Interviewer: The target is a helix-turn-helix domain family protein from Pseudomonadota.

Target sequence: MERLVYDNVFESLVDDKDEAADLSFRASLISALVDLFEDRGWKQADVAEALGIPQPRVSELMRGKVHLFSADRLIGYLARLGVRFKPSFEHHRIVCDVEMTEAA

Starting binder: ESLLVRVAEELEKIKGFIIGPYRLRMRGKVYIAVMITDLEGENVKRYKFEYDEKNVDEEEFIKEVMSKVEEFVREVENQ

Predicted starting complex, target first:
Amino acid sequence: MERLVYDNVFESLVDDKDEAADLSFRASLISALVDLFEDRGWKQADVAEALGIPQPRVSELMRGKVHLFSADRLIGYLARLGVRFKPSFEHHRIVCDVEMTEAA
Amino acid sequence: ESLLVRVAEELEKIKGFIIGPYRLRMRGKVYIAVMITDLEGENVKRYKFEYDEKNVDEEEFIKEVMSKVEEFVREVENQ
Repeated sequence: MERLVYDNVFESLVDDKDEAADLSFRASLISALVDLFEDRGWKQADVAEALGIPQPRVSELMRGKVHLFSADRLIGYLARLGVRFKPSFEHHRIVCDVEMTEAA
Repeated sequence: ESLLVRVAEELEKIKGFIIGPYRLRMRGKVYIAVMITDLEGENVKRYKFEYDEKNVDEEEFIKEVMSKVEEFVREVENQ
């Protein structure tokens, strides 16, 4: 009922370029994290230990609950796993290198 | 313009869903991976679309990606 006259929350979220870009990026980061977990053969308990978060939180992450994780939170998870983003400016473009250190 | 950017631009045309593409290189293979979810996070799908960097028909590849993603969109919308 509230906001129905001038505010369609789903249309607003989808049509807001900044929010759409943010949500899309979060989805890409979550997908990359899940691929990393699978590559390492980690179960949810292993992920929880590695990230220092509760297993219910891990379940939300692996289920793709994009709205529950900000981009800065996901970048932090990647950082805890040794993943670093290195933005730069090359040949008239912004480029972002991704580096990963070996886990201890 | 990279294939990943082209795919992302086409996927942005789909409204009402959150879609996150990224490129994955694993075990000698290259994929564009796509995660798609509705806004509530109730319906989530992850796809991996393999391609050969040296020999890909980008237009045909993009059509394949869009076809699969739009199939999921229709399934969710018909619930």

Designer: All structures and outcomes here are computed predictions, untested by experiment.

Interviewer: Compare the binder carrying I18->L and M35->V with the starting design: which binds more tightly?

Designer: The starting design, by a wide predicted margin, so it remains the current lead. Its I18 rests against target L23 and V66, and its M35 against target A27, I30, S31 and G64. Valine may be too short for that patch, but the candidate has no reliable pose to inspect.

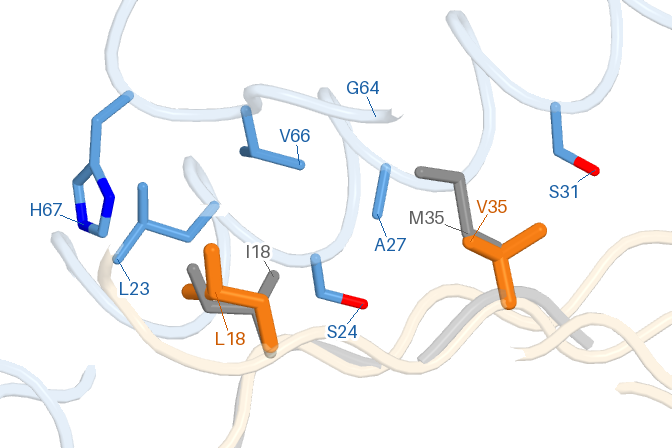
I18->L and M35->V overlaid on the earlier pose, with old side chains gray, new ones orange, and target residues including L23, A27, S31 and V66 blue. Each close-up shows one of several predicted models, with close polar atoms joined by dashes; a bond that most other predictions lack is treated as absent in the text.

Interviewer: Where does F17->H with L39->M land relative to the current lead?

Designer: Far below it in the predictions, with no dependable placement. Binder F17 has no steady contact, while L39 touches target V14 and makes a backbone hydrogen bond to target H67. Either loop substitution could be responsible.

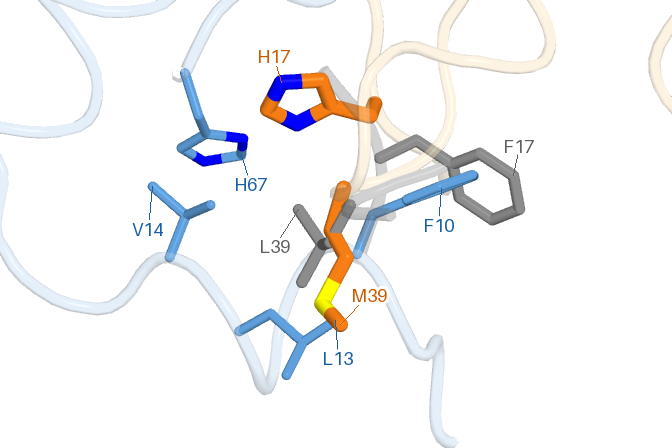
F17->H and L39->M with target F10, L13, V14 and H67.

Interviewer: I only have budget for improved binding. Does V5->A with E12->Y qualify?

Designer: It qualifies; predicted binding goes up, and both substitutions carry forward. Unlike the glutamate, binder Y12 reaches target S24, packing against it and hydrogen-bonding. Binder Y22 also gains contacts with target S28 and S31. Position 5 makes no steady contact either way, so tyrosine seems the likelier contributor, though it isn't isolated.

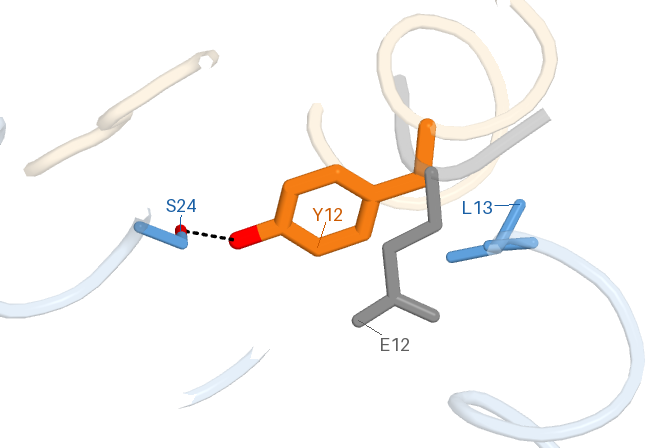
E12->Y with target L13 and S24.

Interviewer: After P21->V and E53->K, does the binder hold on more or less avidly?

Designer: Less avidly, the model suggests. Binder position 21 keeps its backbone hydrogen bond to target S28, and neither residue at 53 engages the target. The contacts don't explain the drop.

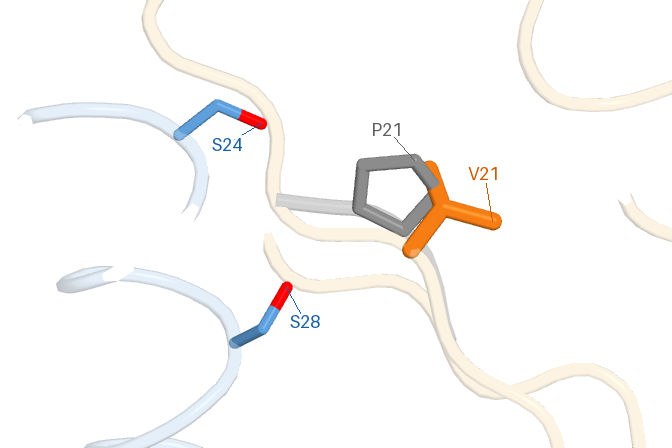
P21->V with target S24 and S28.

Interviewer: I'm curious whether R27->I with L39->V leaves the target bound more firmly.

Designer: No, far less firmly, as modelled. Isoleucine cannot replace the salt bridge from binder R27 to target D39. The binder also loses its backbone bond to target H67 and the contacts its Y22 had gained, so several losses may add up.

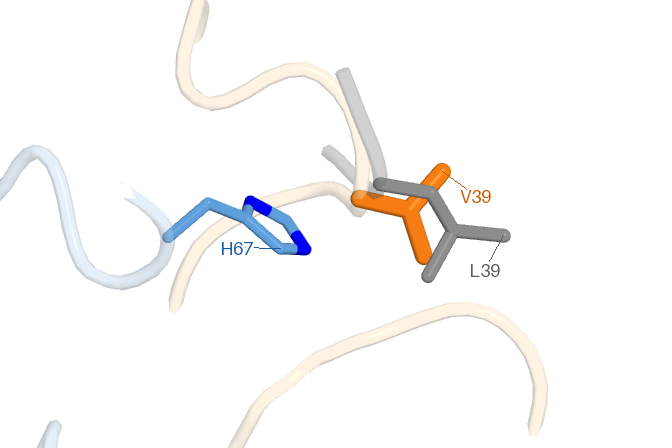
L39->V with target H67.

Interviewer: Up, down or flat: how does Y12->E with M26->L affect binding?

Designer: Down, by prediction. Restoring glutamate removes the bond to target S24, leucine only grazes target D39 where methionine packed, and binder Y22 again loses its added contacts. That fits a useful Y12, although leucine may share the blame.

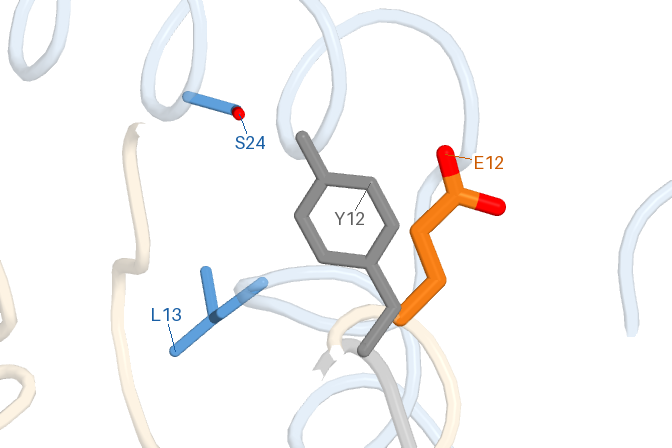
Y12->E with target L13 and S24.

Interviewer: Which binds more tightly, the current lead or Y12->F with V44->L?

Designer: The lead is predicted to, by far. Phenylalanine lacks the hydroxyl that presumably bonds to target S24, and leucine adds bulk where binder V44 skims target R63 and G64. With the candidate's placement uncertain, both explanations are tentative.

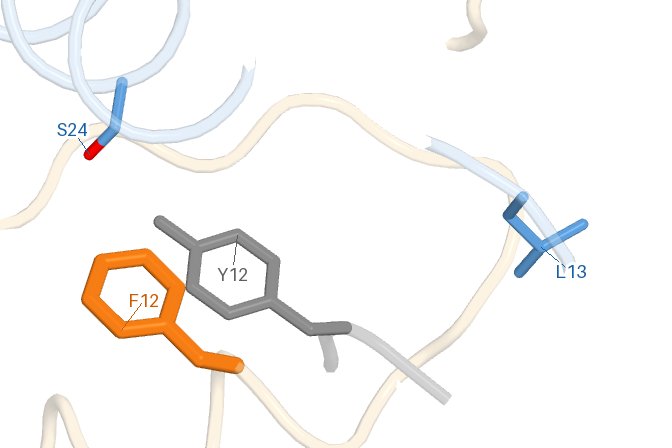
Y12->F with target L13 and S24.

Interviewer: Where does E9->K with R46->Q land?

Designer: Far below the lead in computed binding, without a settled pose. Binder E9 has no steady partner, but R46 hydrogen-bonds to target S31, lies against V34 and forms salt bridges with D35 and E38. Shorter, neutral glutamine probably serves that acidic patch poorly.

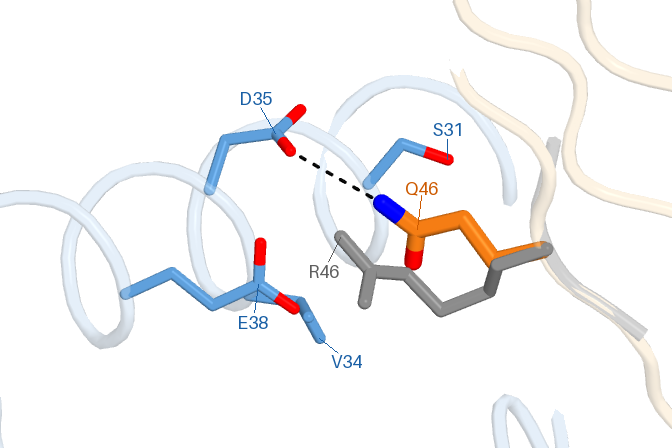
R46->Q with target S31, V34, D35 and E38.

Interviewer: Does Y12->W with M26->K earn a place in my budget?

Designer: It doesn't; predicted binding falls sharply. Tryptophan keeps both interactions with target S24, and lysine even adds a salt bridge to target D39. Binder Y22, however, loses its added contacts with target S28 and S31. An attractive new contact doesn't guarantee a better interface.

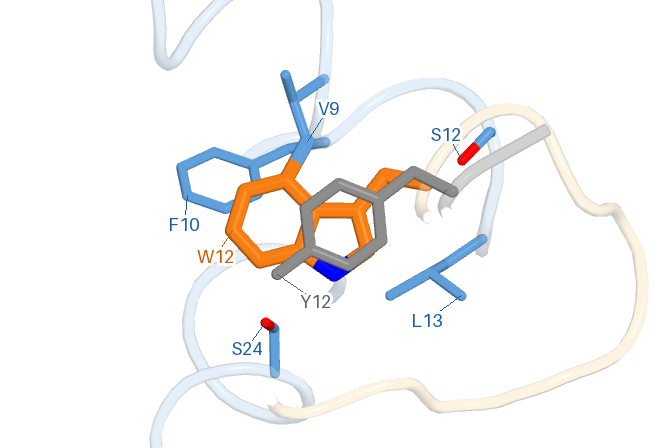
Y12->W with target V9, F10, S12, L13 and S24.

Interviewer: After M26->K and R27->T, is binding more or less avid?

Designer: Much less, according to the model, which cannot place this candidate reliably. Both original residues contact target D39, and a lysine next door apparently doesn't make up for removing the arginine.

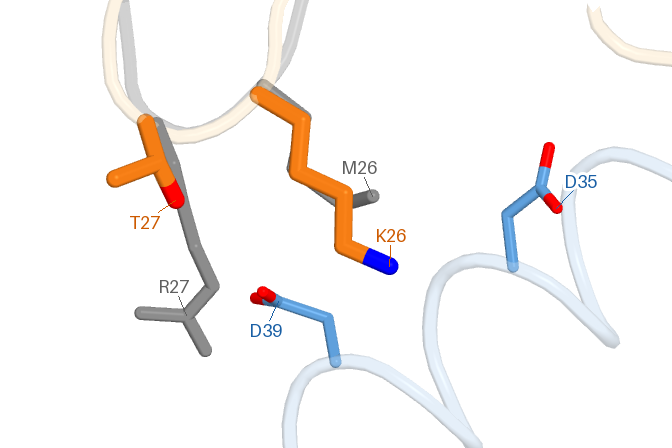
M26->K and R27->T overlaid on the earlier pose, with target D35 and D39.

Interviewer: Does A33->G with K54->D leave the target held more firmly?

Designer: Yes, far more firmly in the prediction, and this becomes the current lead. Neither position contacts the target steadily, before or after, but the pose shifts. Binder L4, A5 and Y12 now meet target V95, E90 and R93, respectively. Binder M35 leaves target I30, and binder K48 loses its salt bridge to target D35. Removing a methyl group or reversing a loop charge may let the binder settle differently; their effects can't be separated.

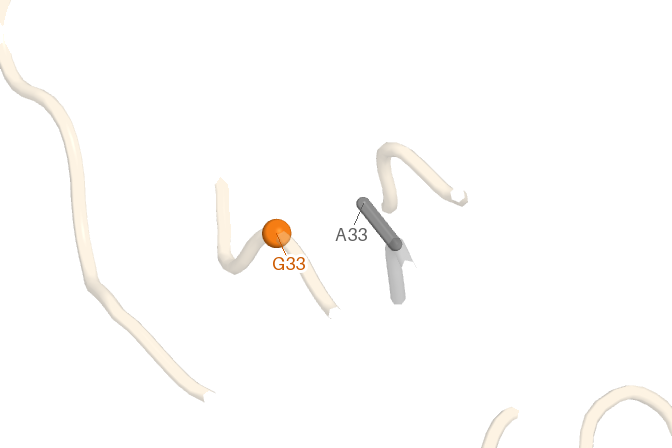
A33->G, with no target residue close enough to draw.

Interviewer: Up, down or flat for S2->V with R46->N?

Designer: Steeply down, as computed, with no trustworthy pose. Binder S2 only brushes target E90, whereas asparagine lacks the reach and charge that R46 brings to target D35 and E38. Both candidates replacing this arginine fare badly, suggesting it is an anchor.

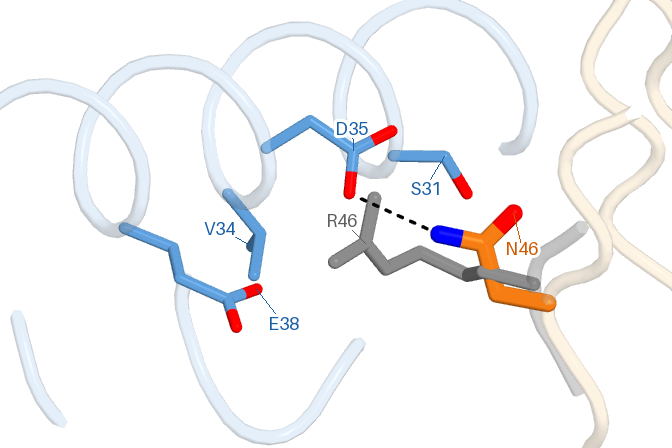
R46->N with target S31, V34, D35 and E38.

Interviewer: Compare E1->Y plus E9->Q with the current lead: which binds more tightly?

Designer: The lead is expected to. Both binder glutamates contact target H91, and neither replacement does. The pose shifts, giving up packing against target V95, E90 and R93. Those losses seem to outweigh any relief of repulsion between binder E1 and target E90.

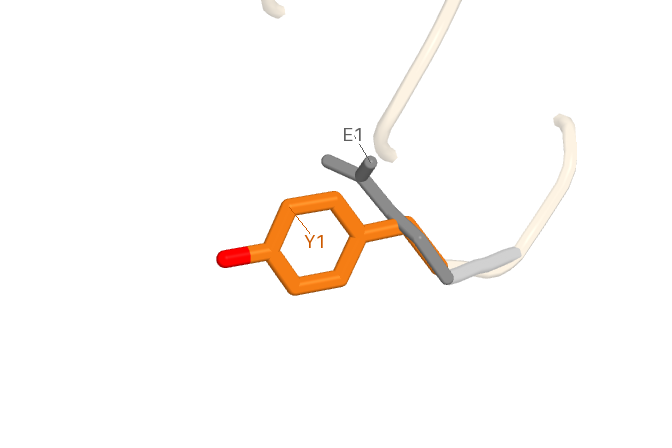
E1->Y, with the old binder overlaid on the new pose and no target residue close enough to draw.

Interviewer: Where does L24->Y with K48->L land?

Designer: Far below the lead in the predictions, with its docking unresolved. Binder L24 sits against target D35 and V98, and binder K48 also touches that aspartate. Tyrosine may crowd the spot, while leucine removes a positive charge beside an acid.

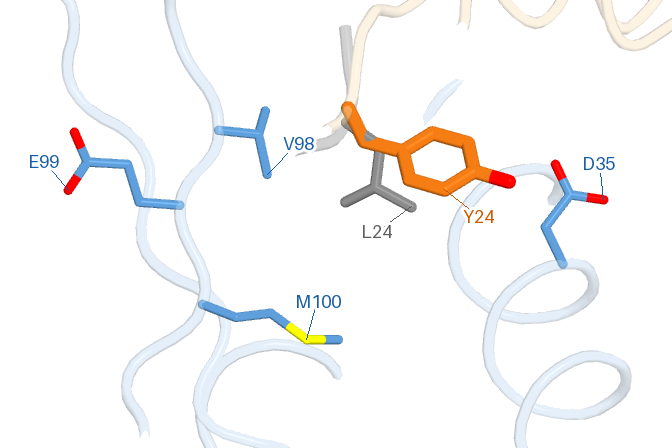
L24->Y with target D35, V98, E99 and M100.

Interviewer: Does G20->L with K48->H qualify as an improvement?

Designer: It doesn't; modelled binding drops greatly, and no convincing pose emerges. Binder G20 lies close to target S24, A27 and S28, possibly leaving no room for leucine. Histidine may also suit target D35 less well than lysine does.

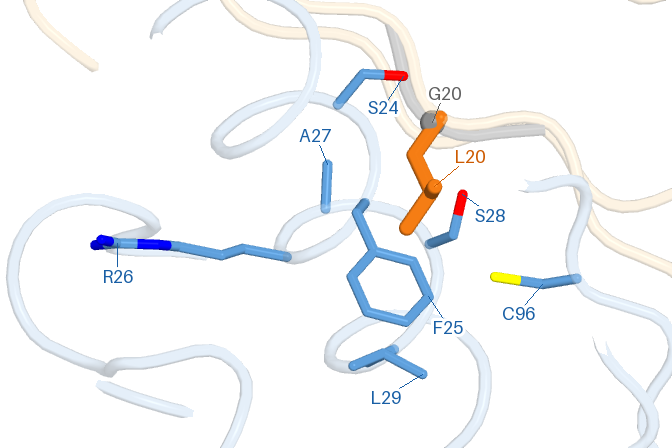
G20->L overlaid on the earlier pose, with target residues including S24, A27, S28 and C96.

Interviewer: After Y12->K and R27->T, does it bind more or less avidly?

Designer: Far less avidly, the prediction says. Neither replacement holds a contact, so the hydrogen bond to target S24, packing against R93 and salt bridge to D39 all disappear. Contacts with target E90, V95 and C96 go too, and gains at S28 and I30 apparently can't compensate.

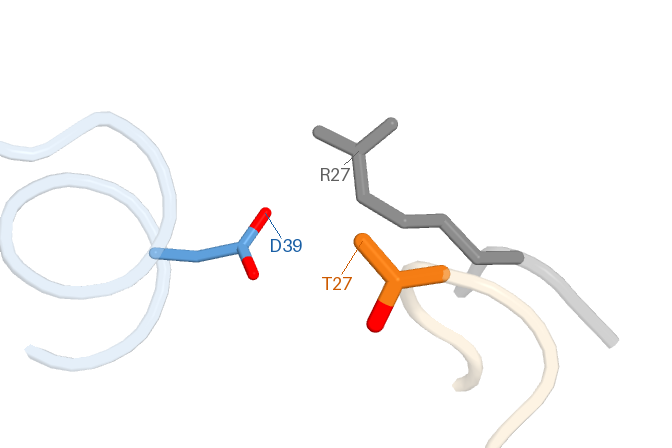
R27->T with target D39, the old binder overlaid on the new pose.

Interviewer: Would M26->L with V44->T hold the target more firmly?

Designer: No, less firmly, as modelled. Leucine keeps methionine's contact with target D39 but misses M100, and binder Y22 and R23 lose contacts with target C96. Threonine, like valine, merely skims target R63 and G64. Both candidates containing M26->L decline, hinting that methionine's reach matters.

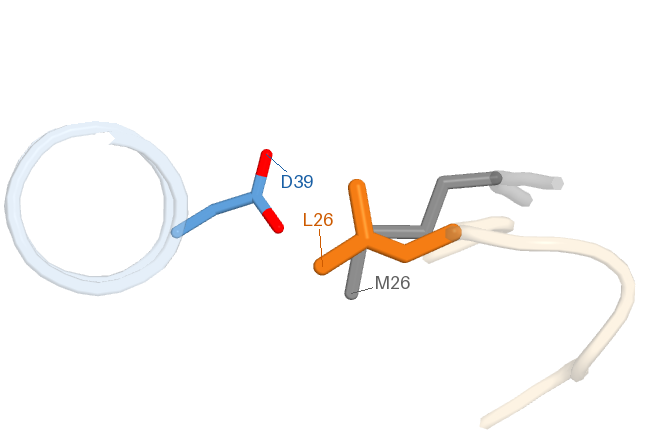
M26->L with target D39, the old binder overlaid on the new pose.

Interviewer: Which design is best overall?

Designer: The one carrying V5->A, E12->Y, A33->G and K54->D. It is predicted to bind far better than the start, with a confidently modelled interface.

Final binder: ESLLARVAEELYKIKGFIIGPYRLRMRGKVYIGVMITDLEGENVKRYKFEYDEDNVDEEEFIKEVMSKVEEFVREVENQ

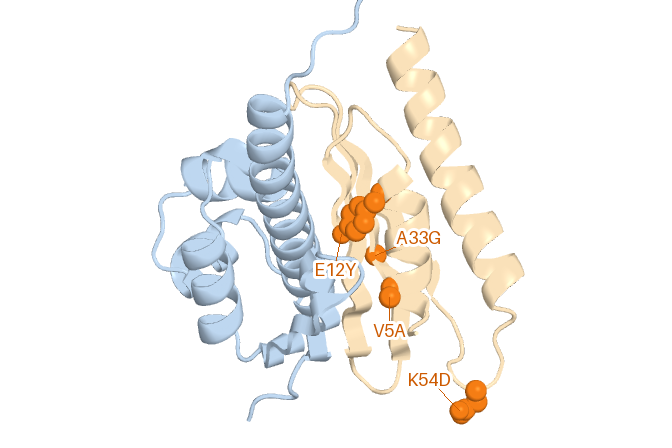
The final complex, with the target pale blue, the binder pale orange and side chains differing from the start as orange spheres.

Interviewer: What does this target want from a binder?

Designer: The predictions favor long, positive side chains facing its acidic helix: binder R46 for target D35 and E38, and binder R27 for target D39. They also favor tyrosines that both pack and hydrogen-bond, with binder Y12 at target S24 and R93, and binder Y22 and Y31 around target D35.

Binder I18, L24, M26 and M35 supply nonpolar packing. The backbones of binder R23 and R25 pair with the target strand from C96 to M100, while their side chains form salt bridges with target D97. The binder's first helix adds contacts with target E90, H91 and V95.

The predictions support keeping binder G33 and D54 together, although neither contacts the target steadily. They argue against removing the charge at binder 27 or 46, enlarging 20 or 24, or replacing Y12 or M26. Since every candidate changes two residues, each single-position preference remains an inference.